# Designing a minibinder against a bacterial histidine kinase

The site on this bacterial histidine kinase poses a mixed chemical problem. A helical surface, where nonpolar side chains lie among charged ones, adjoins a strand with backbone groups available for hydrogen bonding. An 82-residue minibinder has to complement both. Every structure and binding outcome described here is computed, not measured.

Target sequence: MIVEFDRDLQDVLPRYLRGRQEDLGYLQLALTRKDFPSIEKISKRVADTAQKIGMTNLADIAKELVEHSMEHRQEECEAQVVKMRDFLTTVRPKFV

Starting binder: SKVEVDGIIIDVGVFKIPYDEEHYLLSGYAYFIDENNEMYTVAMPEYIKVKKSENHSDLEKKISNLLLEAAKELLEEVKKNQ

Predicted starting complex, target first:
Amino acid sequence: MIVEFDRDLQDVLPRYLRGRQEDLGYLQLALTRKDFPSIEKISKRVADTAQKIGMTNLADIAKELVEHSMEHRQEECEAQVVKMRDFLTTVRPKFV
Amino acid sequence: SKVEVDGIIIDVGVFKIPYDEEHYLLSGYAYFIDENNEMYTVAMPEYIKVKKSENHSDLEKKISNLLLEAAKELLEEVKKNQ
Repeated sequence: MIVEFDRDLQDVLPRYLRGRQEDLGYLQLALTRKDFPSIEKISKRVADTAQKIGMTNLADIAKELVEHSMEHRQEECEAQVVKMRDFLTTVRPKFV
Repeated sequence: SKVEVDGIIIDVGVFKIPYDEEHYLLSGYAYFIDENNEMYTVAMPEYIKVKKSENHSDLEKKISNLLLEAAKELLEEVKKNQ
């Protein structure tokens, strides 16, 4: 999935996405522990920062994760983290 | 670390996530931006649990090399499809 970004973001976006790879690791750990407060905190941060940088698809995935974590929906949280991982692996930012 | 291949810079990173009092999870990623200004990413499919008490330098180098080789393969595939 190609998503276009201003060329001025060429140095910023890779650093941003690196941080999200680390967030996936923390989310996986929190899922294993059923630590819903941590899932909520991390997913809120992902949603907010993704919105600010213009990755609306990632922001939407993270917003749903926030909702599921608030309701303690373990299976839905697991599925949403899979969606987040798939997005981060398959997104192809193009700098224009 | 950054490695140049055919004019393209591949950036490889390995990182640790605290797992418990005795363990980390190791993971990593690599990315490059091709000649068409498109960004591609390779990430580890799984995490490796390691003891905090052990030295992980050799394992981190192995992970970094595997990610680099996977990124080189992806770069070659991208060039073939252009």

At the start, binder strand 2 lies against the target helix spanning Q21 to R33. Strand 3 meets target Q10, P14, R18 and F95, and strand 4 pairs with the backbone of target P93 and F95. Each mutant is built on and compared with the template, the best design so far. Substitutions always refer to the binder.

## 1. D20Q + Y31P

D20, in strand 2, only grazes target R33, while Y31, in strand 3, rests on target P14. The modelled interface deteriorates sharply. Q20 remains peripheral, P31 hardly reaches the target, and hydrogen bonds to target R18 and R33 disappear elsewhere. Proline probably removes packing and disturbs the strand, though its effect is not isolated.

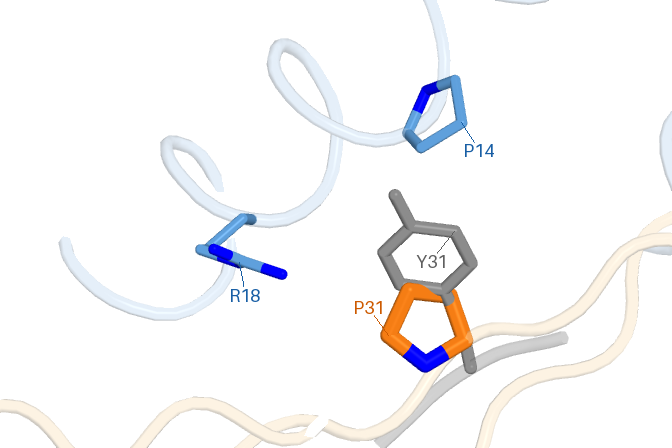
Y31P beside target P14 and R18, with the old side chain gray, the new one orange and target residues blue. In every panel, a dashed line is a polar contact in that particular model; the text counts only contacts that most of the models share.

## 2. T41I + Y47L

T41, in strand 4, lies at the fringe of target Q21, L88 and T89. Loop residue Y47 covers target G25 and hydrogen-bonds to its backbone. This mutant is predicted to bind worse. Both new side chains make only glancing contacts. The cost could come from the lost tyrosine interactions, the bulkier isoleucine, or both.

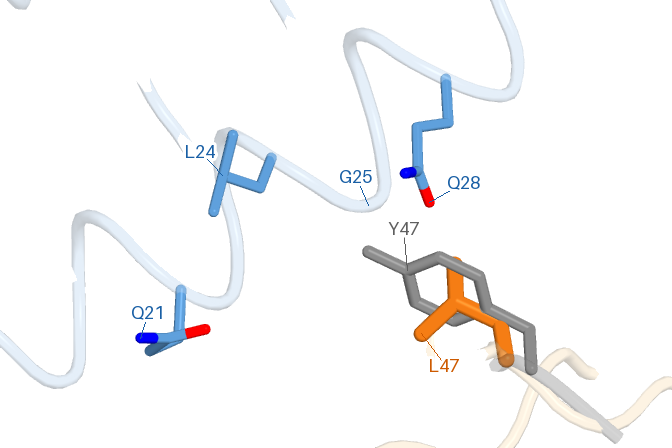
Y47L with target Q21, L24, G25 and Q28.

## 3. I17L + Y29S

I17, in strand 2, sits against target G25 and Y26, and Y29, in strand 3, both packs and hydrogen-bonds with target R18. The pair is predicted to be neutral and is not kept. The leucine meets target Y26 and L29, while the serine makes little contact. New backbone hydrogen bonds from binder D11 and K16 to target R18 and Y26 may offset the losses.

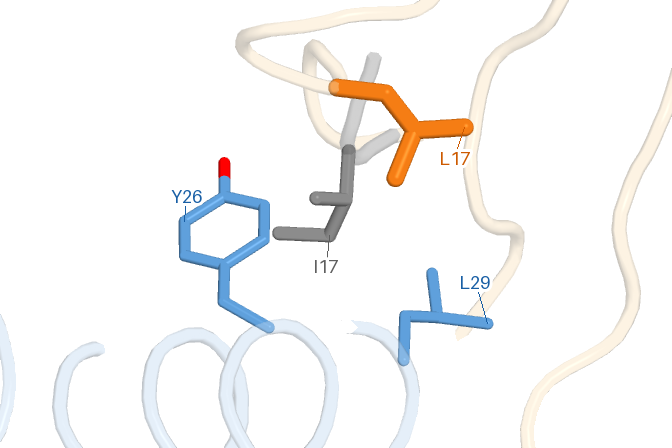
I17L near target Y26 and L29, with the old binder laid onto the new pose.

## 4. Y31K + M39E

Y31 leans on target P14. M39, in strand 4, nestles among target P14, L17 and P93 and pairs with the P93 backbone. Predicted binding is far weaker. No reliable pose emerges, so new contacts cannot be assigned. Placing charges against this nonpolar patch probably carries a heavy desolvation cost.

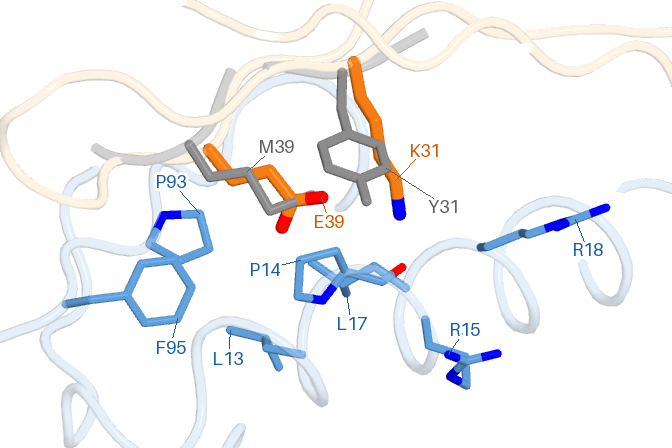
M39E + Y31K laid onto the earlier design's pose, with target L13, P14, R15, L17, R18, P93 and F95.

## 5. Y40A + Y47L

Y40, in strand 4, lies along target R92 and hydrogen-bonds to it, while Y47 engages target G25. Together the substitutions are predicted to be harmless, and the template stays. Alanine still touches R92, leucine skims target G25 and Q28, and binder P45 gains a backbone hydrogen bond to target R85. Neither tyrosine seems indispensable, which casts some suspicion on T41I in mutant 2.

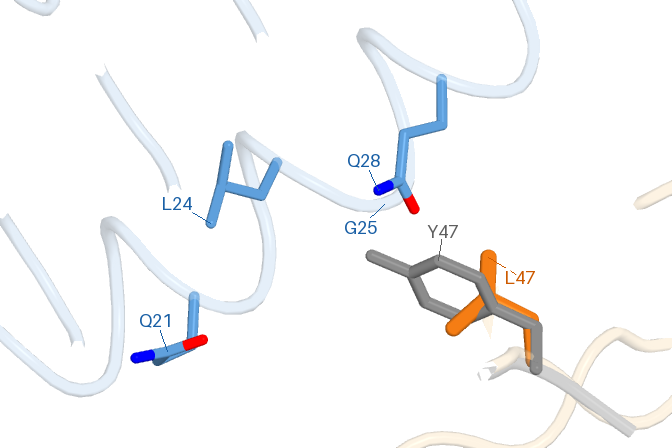
Y47L alongside target Q21, L24, G25 and Q28.

## 6. Y31L

The tyrosine resting on target P14 becomes an aliphatic residue. The change is predicted to be strongly deleterious. Leucine still meets P14, so the contacts alone do not explain the result. A flat aromatic face may fit the proline ring better than a branched side chain does.

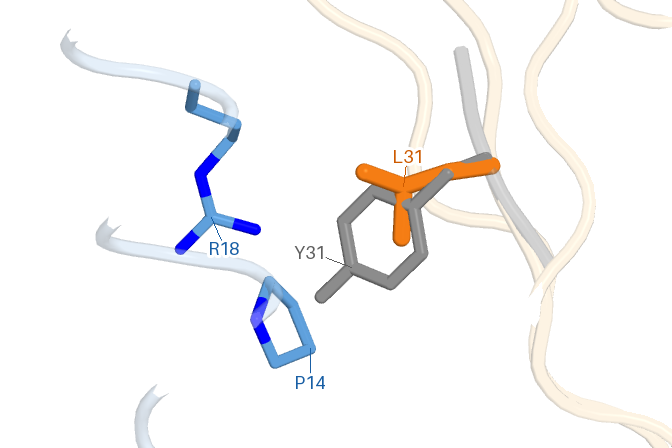
Y31L with target P14 and R18.

## 7. Y31W

The same tyrosine over target P14 becomes tryptophan. Predicted binding is essentially unchanged, and the template keeps Y31. The indole preserves the P14 contact, although binder Y29 loses its hydrogen bond to target R18. Set beside Y31L, this suggests that the aromatic ring matters more than the hydroxyl.

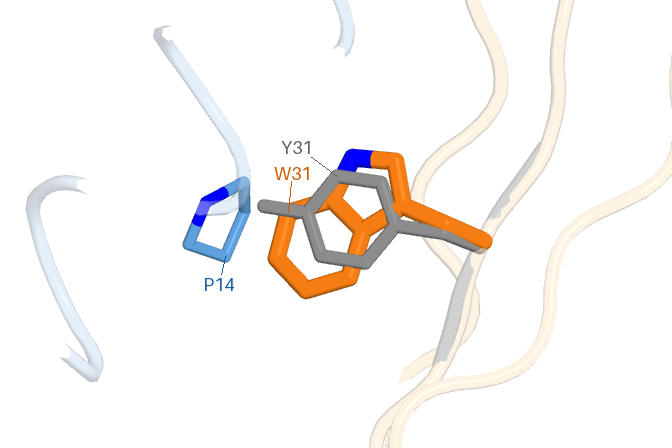
Y31W against target P14.

## 8. Y47E

Glutamate replaces the loop tyrosine that covers target G25 and bonds to its backbone. The modelled interface deteriorates greatly. E47 forms a salt bridge with target R85 in place of the G25 contacts. Since leucine can be tolerated here, the likely problem is the charge, whose desolvation the salt bridge may not repay.

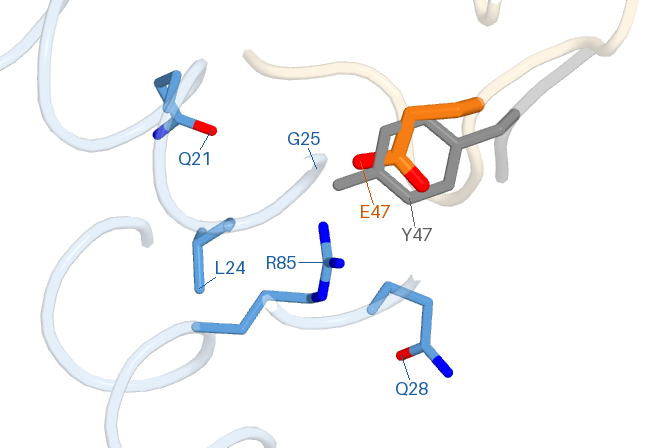
Y47E among target Q21, L24, G25, Q28 and R85.

## 9. Y40M

Methionine replaces the tyrosine that packs and hydrogen-bonds with target R92. The mutant is predicted to bind worse. M40 keeps the packing without the hydrogen bond. That loss is an incomplete explanation, because alanine also lacks the bond and is tolerated alongside Y47L.

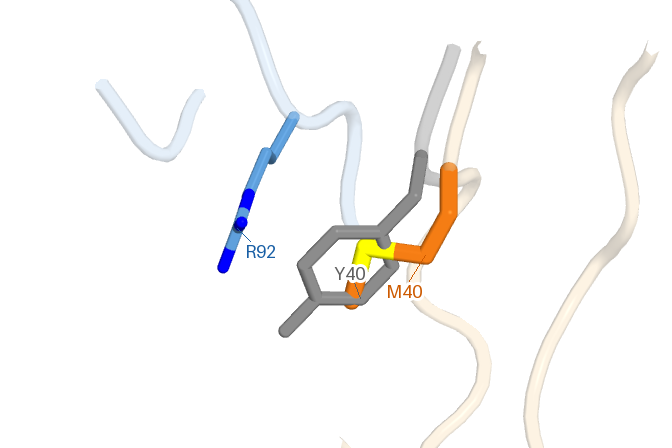
Y40M beside target R92.

## 10. M39I

M39, which reaches target P14, L17 and P93, becomes a hydrophobic residue of similar size. The substitution is predicted to be very harmful. The binder can no longer be placed with confidence. Hydrophobicity alone seems insufficient, and the patch may need methionine's flexible, unbranched shape.

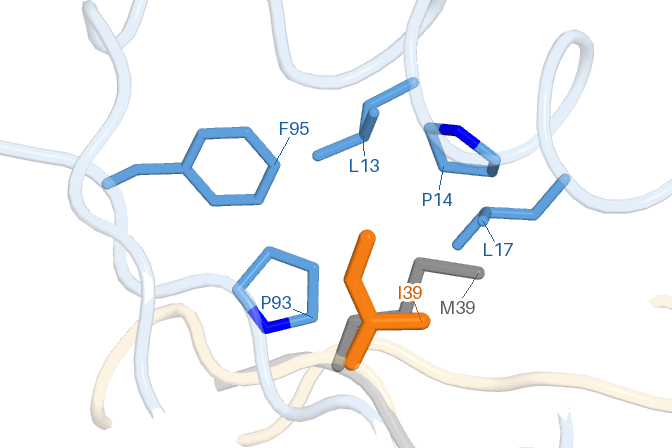
M39I with target L13, P14, L17, P93 and F95.

## 11. Y29M + E38V

Y29 lies against target R18 and hydrogen-bonds to it, while E38, in strand 4, contacts target K94. The modelled interface improves greatly, and this mutant becomes the template. M29 spans target R18 and Q21, and V38 touches both R92 and K94. Binder F15 also reaches target R18, while binder Y40 loses its hydrogen bond.

Valine favors strands, and both new residues can pack against the hydrocarbon portions of long polar side chains. Either effect may help, and the credit cannot be divided between the substitutions.

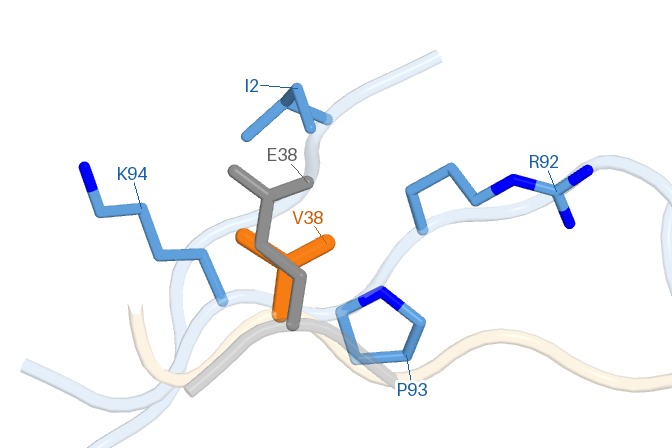
E38V with target I2, R92, P93 and K94.

## 12. I17L

In the new template, I17 still sits on target G25 and Y26. Leucine is predicted to be neutral and is not carried forward. It contacts target E22 and Y26, while binder P45 and Y47 gain hydrogen bonds. Either isomer apparently serves to cover target Y26.

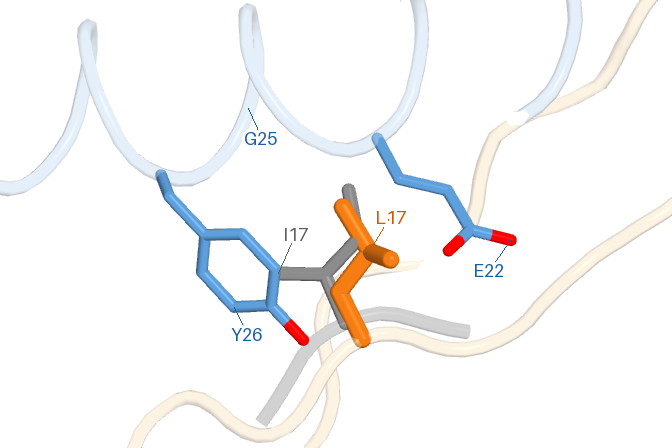
I17L near target E22, G25 and Y26.

## 13. Y19A

Y19, in strand 2, touches target L29 and uses its backbone to hydrogen-bond with target R33. Predicted binding is stronger, so Y19A joins the template. Alanine keeps both interactions. Binder I17 gains target E22, and binder Y47 reaches target L24 while moving its hydrogen bond from the backbone of G25 to that of Q21. Removing an unneeded ring may let the binder settle better along the helix.

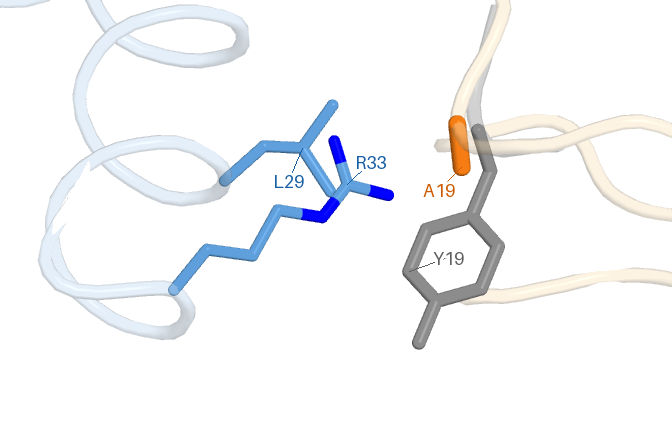
Y19A with target L29 and R33.

## 14. M39I

M39 now contacts target F95 as well as P14, L17 and P93. On this template, isoleucine is predicted to be strongly deleterious. It retains the backbone pairing but trades target L17 for L13, and binder I17, M29 and I33 each lose some packing despite gains elsewhere. Branching near the backbone probably alters how the whole sheet sits.

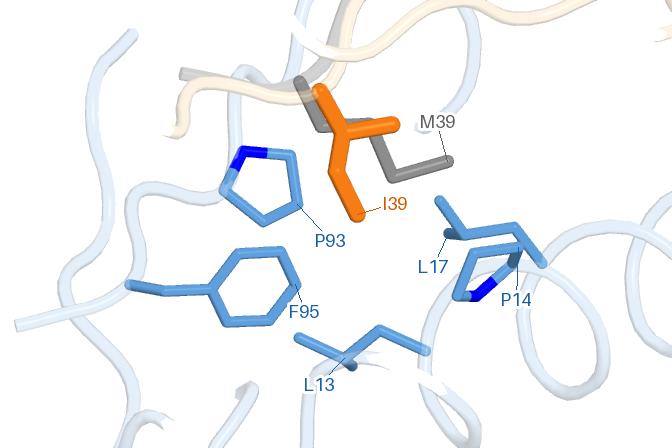
M39I amid target L13, P14, L17, P93 and F95.

## 15. I33L + Y40R

I33, in strand 3, contacts target Q10 and F95, and Y40 lies along target R92. The mutant is predicted to bind far worse. L33 keeps the same partners, but R40 puts a positive charge beside R92, and binder N37 and M39 lose their packing against target F95. Repulsion is a plausible cause, although the leucine may contribute.

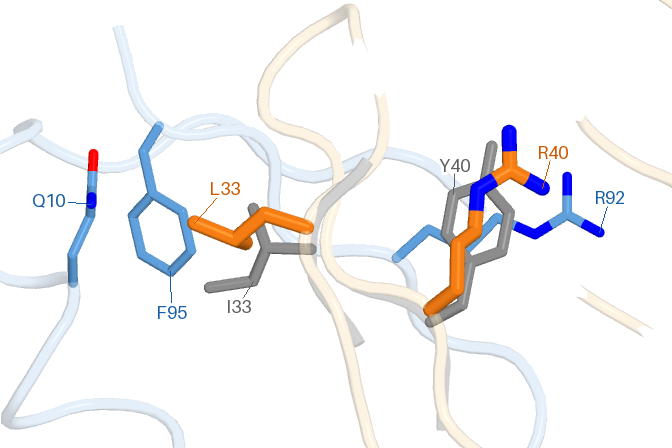
I33L + Y40R with target Q10, R92 and F95.

## 16. T41S + Y47H

T41 brushes target L88, T89 and R92. Y47 covers target L24 and G25 and bonds to the Q21 backbone. The modelled interface holds about level, leaving the template in place. Serine hydrogen-bonds to the backbone of target L88, and histidine keeps the tyrosine's contacts while adding a bond to target Q28. Lost packing at binder I17, P18 and A19 may cancel these polar gains.

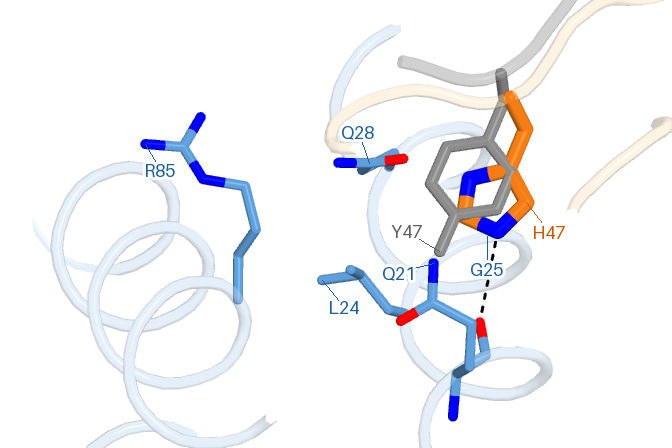
Y47H among target Q21, L24, G25, Q28 and R85.

## 17. P18N

P18, in strand 2, rests against target Y26. The substitution is predicted to be harmless, but it is not adopted. Asparagine only skims target Y26 and L29, which suggests that the proline's packing contributes little.

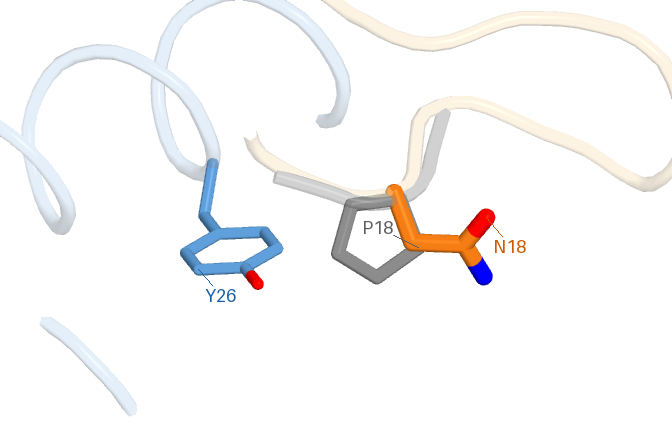
P18N beside target Y26.

## What this target wants from a binder

The best design is mutant 13, carrying Y19A + Y29M + E38V. Its interface is modelled with confidence, and it is predicted to bind far better than the starting binder.

Final binder: SKVEVDGIIIDVGVFKIPADEEHYLLSGMAYFIDENNVMYTVAMPEYIKVKKSENHSDLEKKISNLLLEAAKELLEEVKKNQ

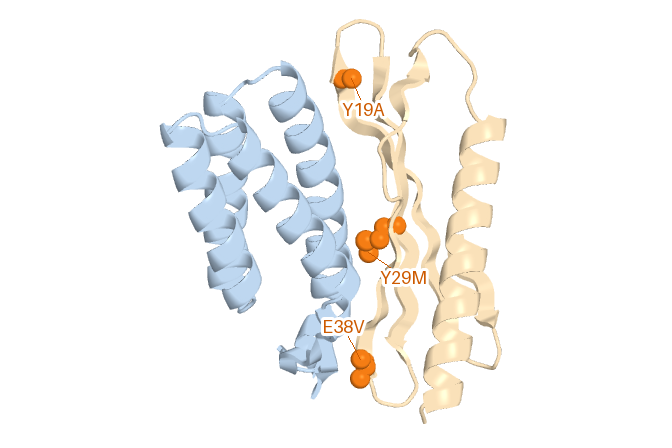
The final complex, with the target pale blue, the binder pale orange and side chains that differ from the start as orange spheres.

The predictions favor a binder whose N37 and M39 pair with the backbone of target F95 and P93, next to a closely fitted nonpolar patch around target P14. There they prefer methionine at binder position 39 and an aromatic ring at 31. Methionine at 29 and valine at 38 are favored as a pair, packing against target R18, Q21, R92 and K94.

Along the target helix, the predictions prefer alanine to tyrosine at binder position 19, accept isoleucine or leucine at 17, and tolerate asparagine at 18. Position 47 takes tyrosine or, in some combinations, histidine or leucine.

They disfavor isoleucine at 39, leucine at 31, methionine at 40 and glutamate at 47. Proline at 31, charges at 31 and 39, and arginine at 40 also look risky, though these appear only in double mutants. Added hydrogen bonds or a salt bridge do not by themselves ensure stronger predicted binding.